User: The target is a heavy-metal-associated domain-containing protein from Halobacteria.

Target sequence: MAEASAEFTVRGVESADEAARIEAELAEVDGVMGSTVDPDGGAAEVHFDVDLLAEERIRATVRELGYEVE

Starting minibinder: SLEELREAIVEEIVRKLEEARRVKERKEAAKAAGGEEGAAEAARLAEEIKELKKEIKELWKALNALEREMGTNDYFLKRSLLRQYQSN

The two are predicted to dock like this:
Amino acid sequence: MAEASAEFTVRGVESADEAARIEAELAEVDGVMGSTVDPDGGAAEVHFDVDLLAEERIRATVRELGYEVE
Amino acid sequence: SLEELREAIVEEIVRKLEEARRVKERKEAAKAAGGEEGAAEAARLAEEIKELKKEIKELWKALNALEREMGTNDYFLKRSLLRQYQSN
């Protein structure tokens, strides 16, 4: 089983509650093993199973929530 | 206290990560031993690893929910844990 980490910045995160909502939504994605989003600046790191999930799907999930991803 | 609960969840995540590493070593040894018996043992250990990863995901979700209740987010601690997981 191959595992990887996605690192990106979520723009527009303005509170701990927003960061927590993004983390909760990522946790529902099949293949995501763990995630964290920094409420100060939006830095994100997501650990995932490359056999189940491509990194772009993680980025797309965040965009679907209404955030820009860098 | 909520802080004590958070520490307990973090400790359990670390413990499960270490267990998963040990089970992975046993799986690799079983594969190296070979034969029908070695392959069967490796398959059992692979299932154990899958279950440990599921348990870690549940603990991670509990940690995030607890931090949300506490109004905190220890990004760097959680990033450190993810990095340990990735290297496992």

All structures and binding effects discussed here are computed predictions rather than measurements. What does the first trial, L82H, do?

Model: The predicted effect of L82H is negative. Leu82, on binder helix 3, rests against the target's Gly34, Ser35 and Glu45. The histidine variant has no reliable modelled pose, but a polar ring may fit this strand surface less well than leucine does.

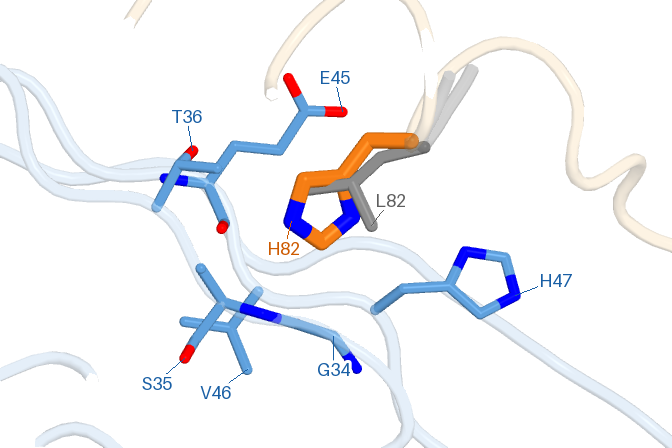
L82H near target Gly34, Ser35 and Glu45, with the old side chain gray, the new one orange and target residues blue. Each close-up shows one of several predicted models, with close polar atoms joined by dashes; a bond that most other predictions lack is treated as absent in the text.

User: What about K57G?

Model: K57G is expected to give a weaker binder. In the starting design, Lys57 on helix 2 hydrogen-bonds to the backbone of target Ala27 and Val32. Glycine has no side chain to make those bonds, a plausible cost, although the variant's placement is uncertain.

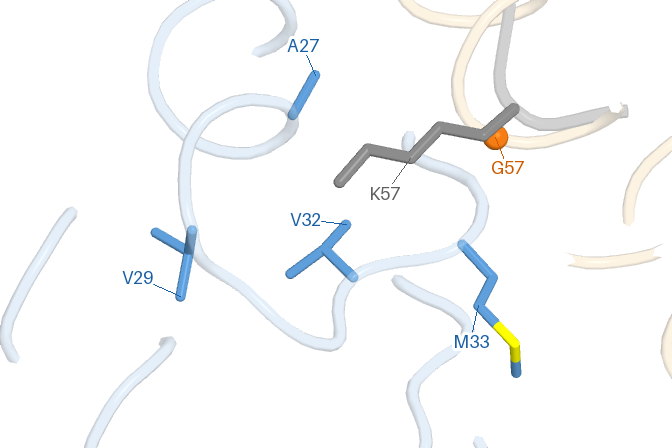
K57G beside target Ala27, Val32 and Met33.

User: And K57I together with Y75D?

Model: The pair has a negative predicted effect. Isoleucine cannot supply lysine's hydrogen bonds, and aspartate replaces a ring lying across target Thr36, Val37, Asp38 and Ala43. Repulsion from Asp38 is conceivable, but there is no dependable pose, and neither change can be singled out.

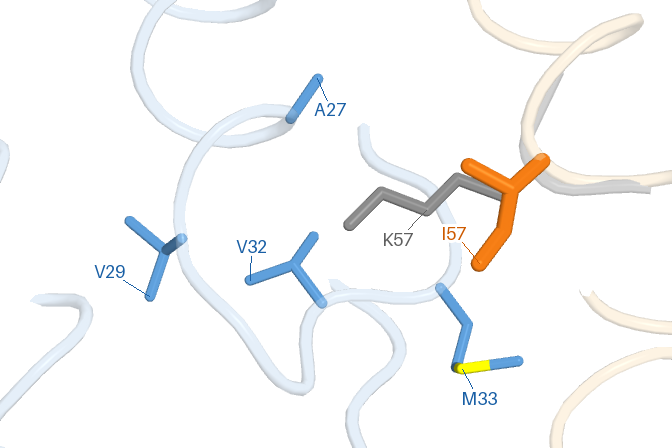
K57I, overlaid on the earlier pose, near target Ala27, Val32 and Met33.

User: How does R83Y fare?

Model: It is expected to be a weaker binder. Arg83 on helix 3 forms salt bridges with target Glu7 and Glu45. Where tyrosine would sit is unclear, but losing a positive charge beside two carboxylates probably hurts.

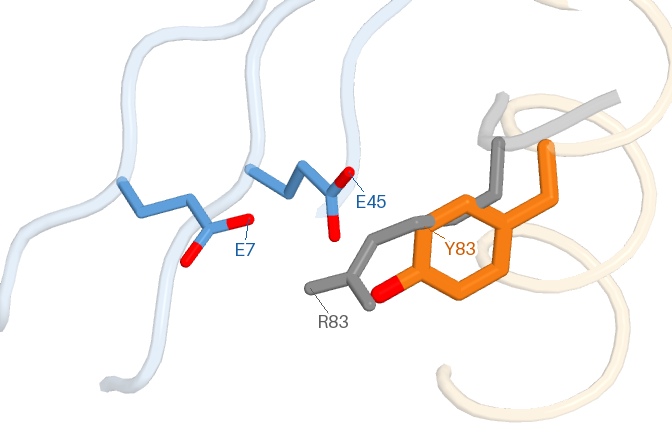
R83Y with target Glu7 and Glu45.

User: What happens with K61R and L82K?

Model: Their predicted effect is negative. Binder Lys61 touches target Ala27 and pairs with Glu28, and arginine retains the charge for that. L82K puts a charge where leucine covered target Gly34 and Ser35. Burying it could be costly, though the changes come together and the complex cannot be modelled with confidence.

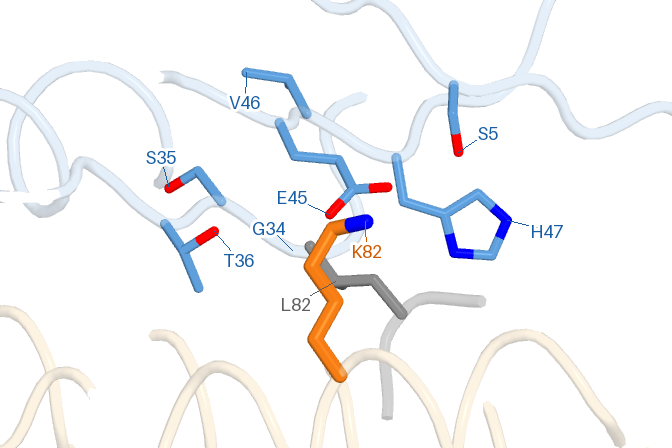
L82K near target Gly34, Ser35 and Glu45.

User: What does A43E do on the binder?

Model: The predicted effect is neutral. Neither alanine nor glutamate at this helix 2 position keeps a steady contact with the target, which likely explains the indifference. The starting sequence remains the best design so far.

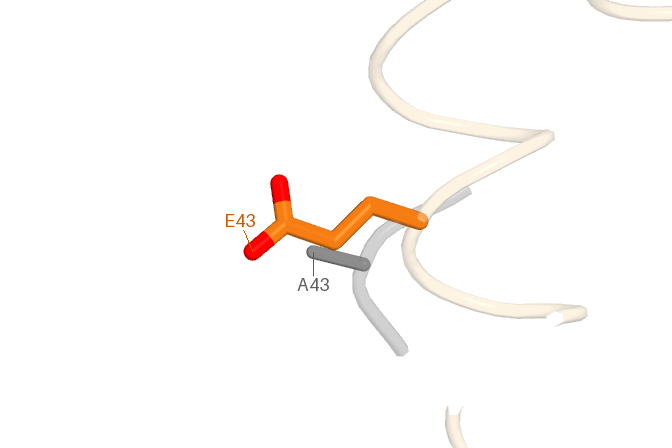
A43E on the binder, with no target residue near enough to draw.

User: How about R79N?

Model: A weaker binder is expected. Arg79 on helix 3 makes a salt bridge with target Glu45. Asparagine is shorter and uncharged, so lost attraction is a reasonable inference, without a trustworthy pose to confirm it.

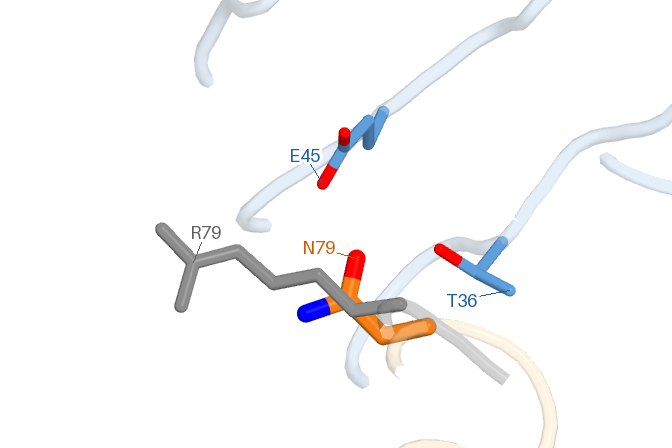
R79N beside target Thr36 and Glu45.

User: And Y75R combined with R79K?

Model: Predicted binding is about the same, and the pair is not kept. Binder Arg75 retains only the tyrosine's contact with target Ala43, while Lys79 lies against Glu45 and forms a salt bridge with Glu7.

The pose also shifts. Binder Ala20 reaches target Met1, binder Lys53 meets target Asp49, and binder Trp60 hydrogen-bonds to target Thr36. Meanwhile, the binder's Lys53, Lys57 and Lys61 lose, respectively, a salt bridge to target Glu3, a hydrogen bond to Val32 and contact with Ala27. Gains and losses may cancel.

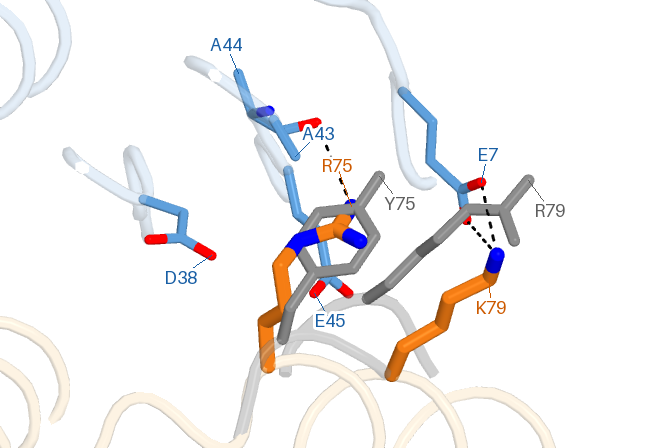
Y75R and R79K near target Glu7, Asp38, Ala43 and Glu45, with the old binder overlaid on the new pose.

User: What comes of Q86I?

Model: Q86I is neutral in the predictions. Like glutamine, isoleucine at this helix 3 position sits against target Ser5 and His47, suggesting that the amide is dispensable. Elsewhere, binder Lys57 loses its hydrogen bond to target Ala27. The change is not carried forward.

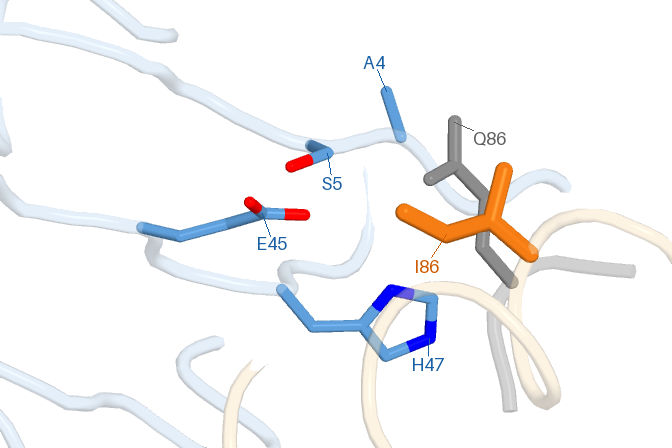
Q86I next to target Ser5 and His47.

User: What about K57L?

Model: The predicted effect is negative. Leucine offers bulk but no amine for the backbone of target Ala27 and Val32. No reliable pose emerges, yet alongside the glycine result this suggests that the starting design benefits from lysine's polar tip.

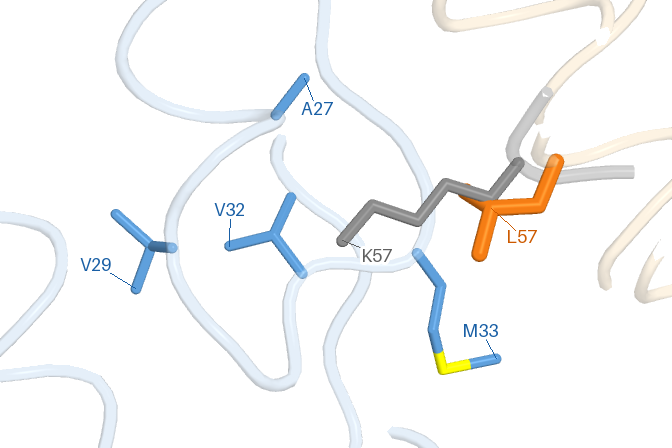
K57L near target Ala27, Val32 and Met33.

User: How does Y85F compare?

Model: It is expected to bind about as well, so the starting sequence is still the best design so far. Tyr85 on helix 3 touches target Met33 and His47, whereas phenylalanine keeps only His47. The hydroxyl and the Met33 contact appear to add little.

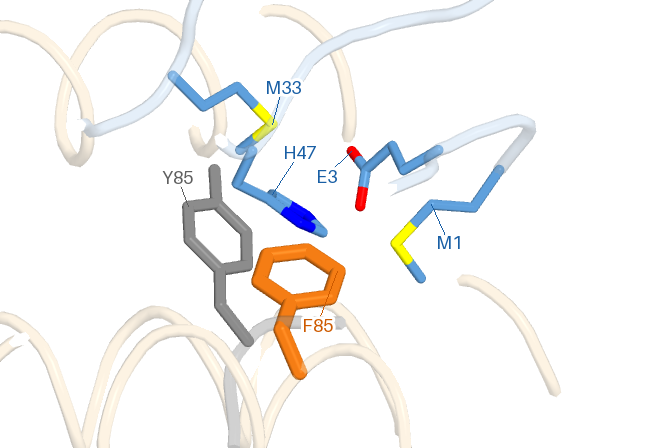
Y85F beside target Met33 and His47.

User: What do N64D and Y85L do together?

Model: Their predicted effect is positive, and this becomes the best design so far. On helix 2, Asn64 rested against target Glu23, and aspartate now puts a like charge near it. Binder Leu85 keeps the tyrosine's contact with target His47 but not Met33.

Elsewhere, binder Asn73 and Leu82 gain contacts with target Ala16 and Thr36, respectively. Binder Lys53 leaves target Met33, and binder Lys57 and Lys61 both let go of target Ala27. These contacts do not readily explain the gain, and neither change can take the credit alone.

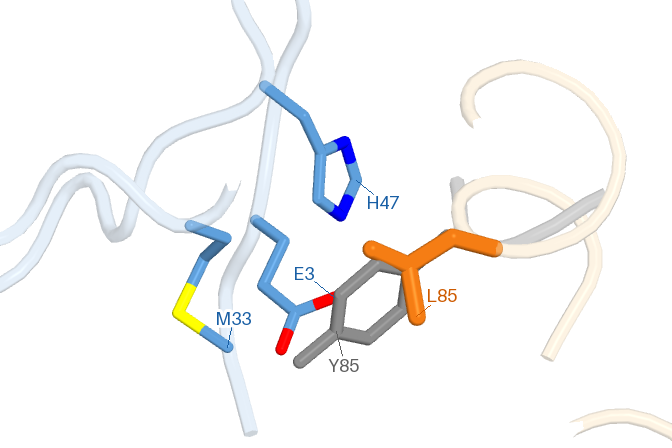
Y85L with target Glu3, Met33 and His47.

User: With those two carried forward, what does W60K do?

Model: W60K is expected to give a far weaker binder. Trp60 on helix 2 lies over target Gly34 and Ser35 and hydrogen-bonds to the Ser35 backbone. Glycine leaves a strand's backbone exposed, which suits a broad, flat ring. The variant cannot be placed reliably, but a flexible, charged lysine is probably a poor substitute.

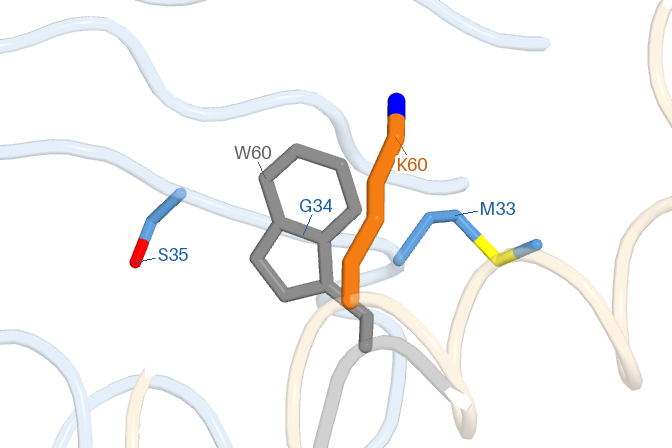
W60K, overlaid on the earlier pose, by target Met33, Gly34 and Ser35.

User: And D64R with L82Q?

Model: The predicted effect is negative. Arginine would remove the like-charge pairing with target Glu23, while glutamine puts a polar amide where leucine covers target Gly34, Ser35, Thr36 and Glu45. Losing leucine may be the cost, as with L82H, but the pose is uncertain and the changes are not separated.

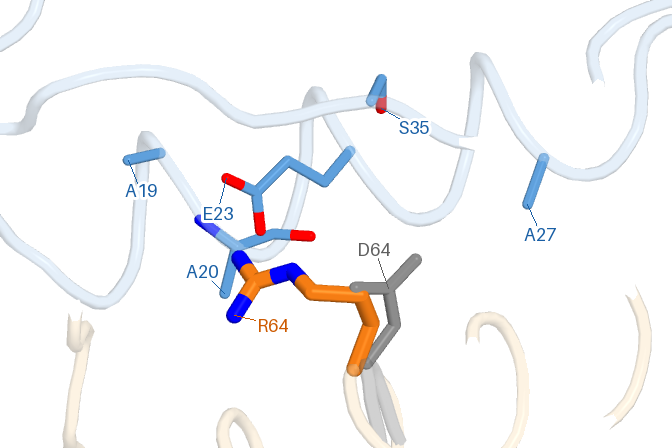
D64R, overlaid on the earlier pose, near target Ala20, Glu23 and Ala27.

User: What about N73V plus L82F?

Model: Together they have a strongly negative predicted effect. Asn73, in a binder loop, touches target Ala16 and Pro39 and hydrogen-bonds to Glu23 and the Val37 backbone. Valine's side chain cannot form those bonds, and phenylalanine may be too bulky for leucine's place. Either or both could be responsible, and no dependable structure settles it.

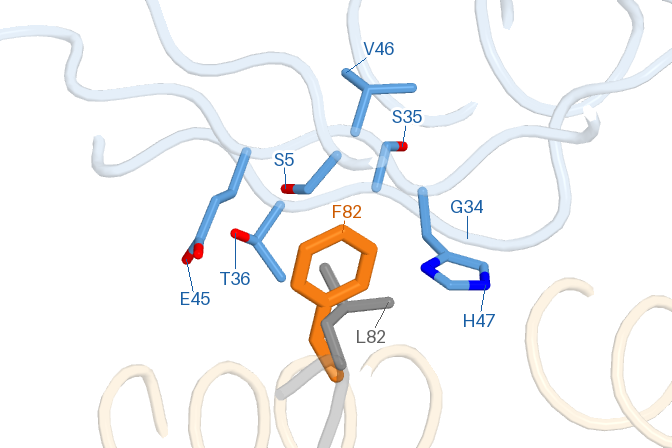
L82F among target Gly34, Ser35, Thr36 and Glu45.

User: How does R68Y fare?

Model: R68Y is expected to make a far stronger binder, and it becomes the best design so far. Arg68 on helix 2 lay against target Ala20 and Ala24. Tyrosine keeps both contacts and adds Arg21. The small alanines offer a shallow nonpolar patch on the target helix, which plausibly suits an aromatic ring better than a charged side chain.

Binder Lys53 and Lys61 also regain target Met33 and Ala27, respectively, and binder Asp64 meets target Ala24. The gain comes even though binder Asn73 loses target Val37 and Pro39, and binder Tyr75 loses target Ala43.

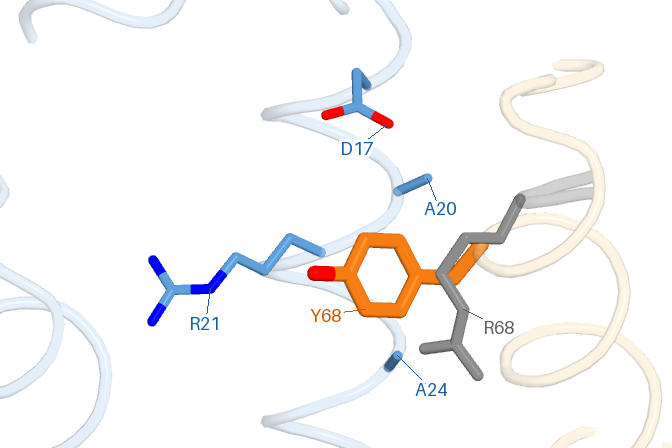
R68Y against target Ala20, Arg21 and Ala24.

User: What does K57G do in this design?

Model: Here its predicted effect is neutral, and lysine stays. Binder Lys57 now simply leans on target Met33, which glycine only grazes. The backbone hydrogen bonds it made in the starting design are already gone, which may be why the same change was costly there and is tolerated here.

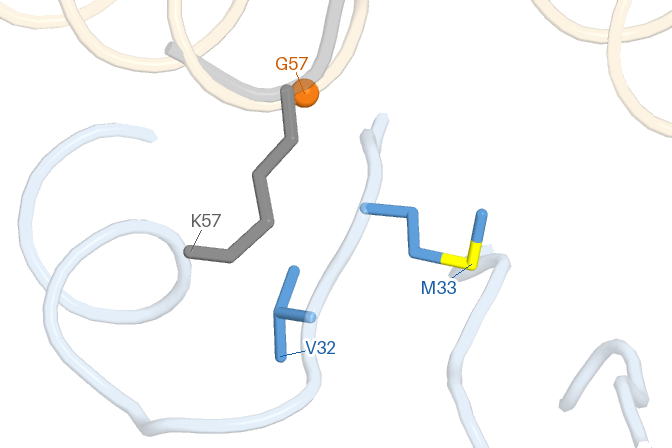
K57G next to target Val32 and Met33.

User: Which design is best overall?

Model: The one carrying N64D, R68Y and Y85L. It is expected to be a far stronger binder than the start, and its interface is modelled with confidence.

Final sequence: SLEELREAIVEEIVRKLEEARRVKERKEAAKAAGGEEGAAEAARLAEEIKELKKEIKELWKALDALEYEMGTNDYFLKRSLLRQLQSN

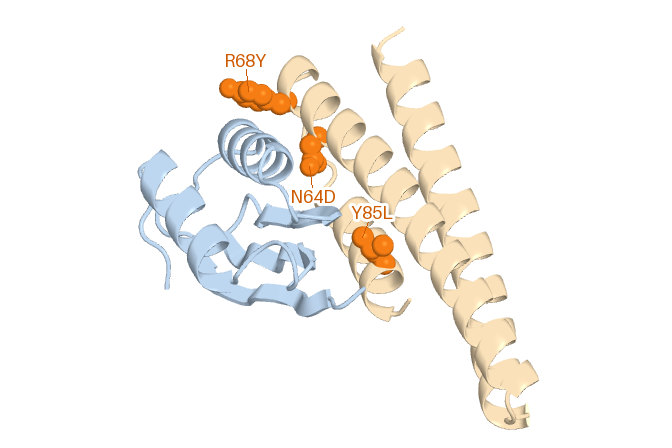
The final complex, with the target pale blue, the binder pale orange and the side chains from N64D, R68Y and Y85L as orange spheres.

User: What does this target want from a binder?

Model: The predictions favor rings and nonpolar side chains over the target's small residues: binder Tyr68 on the helix at Ala20 and Ala24, and binder Trp60 and Leu82 on the strand at Gly34 and Ser35. Around these, they favor positive charge at binder positions 79 and 83, near target Glu7 and Glu45, although of the two only Arg83 keeps a salt bridge in the final model. Binder Lys53, Lys61 and Lys78 pair with target Glu3, Glu28 and Glu23, and binder Asn73 hydrogen-bonds to Glu23, but none of these is tested alone.

Asp64 and Leu85 are supported only as a pair. Position 85 also tolerates phenylalanine and position 86 isoleucine, while Lys57 seems to matter when it reaches the target backbone. The predictions argue against lysine in place of Trp60, neutralizing positions 79 or 83, and replacing Leu82 with polar or bulkier residues, though only histidine is tried alone there.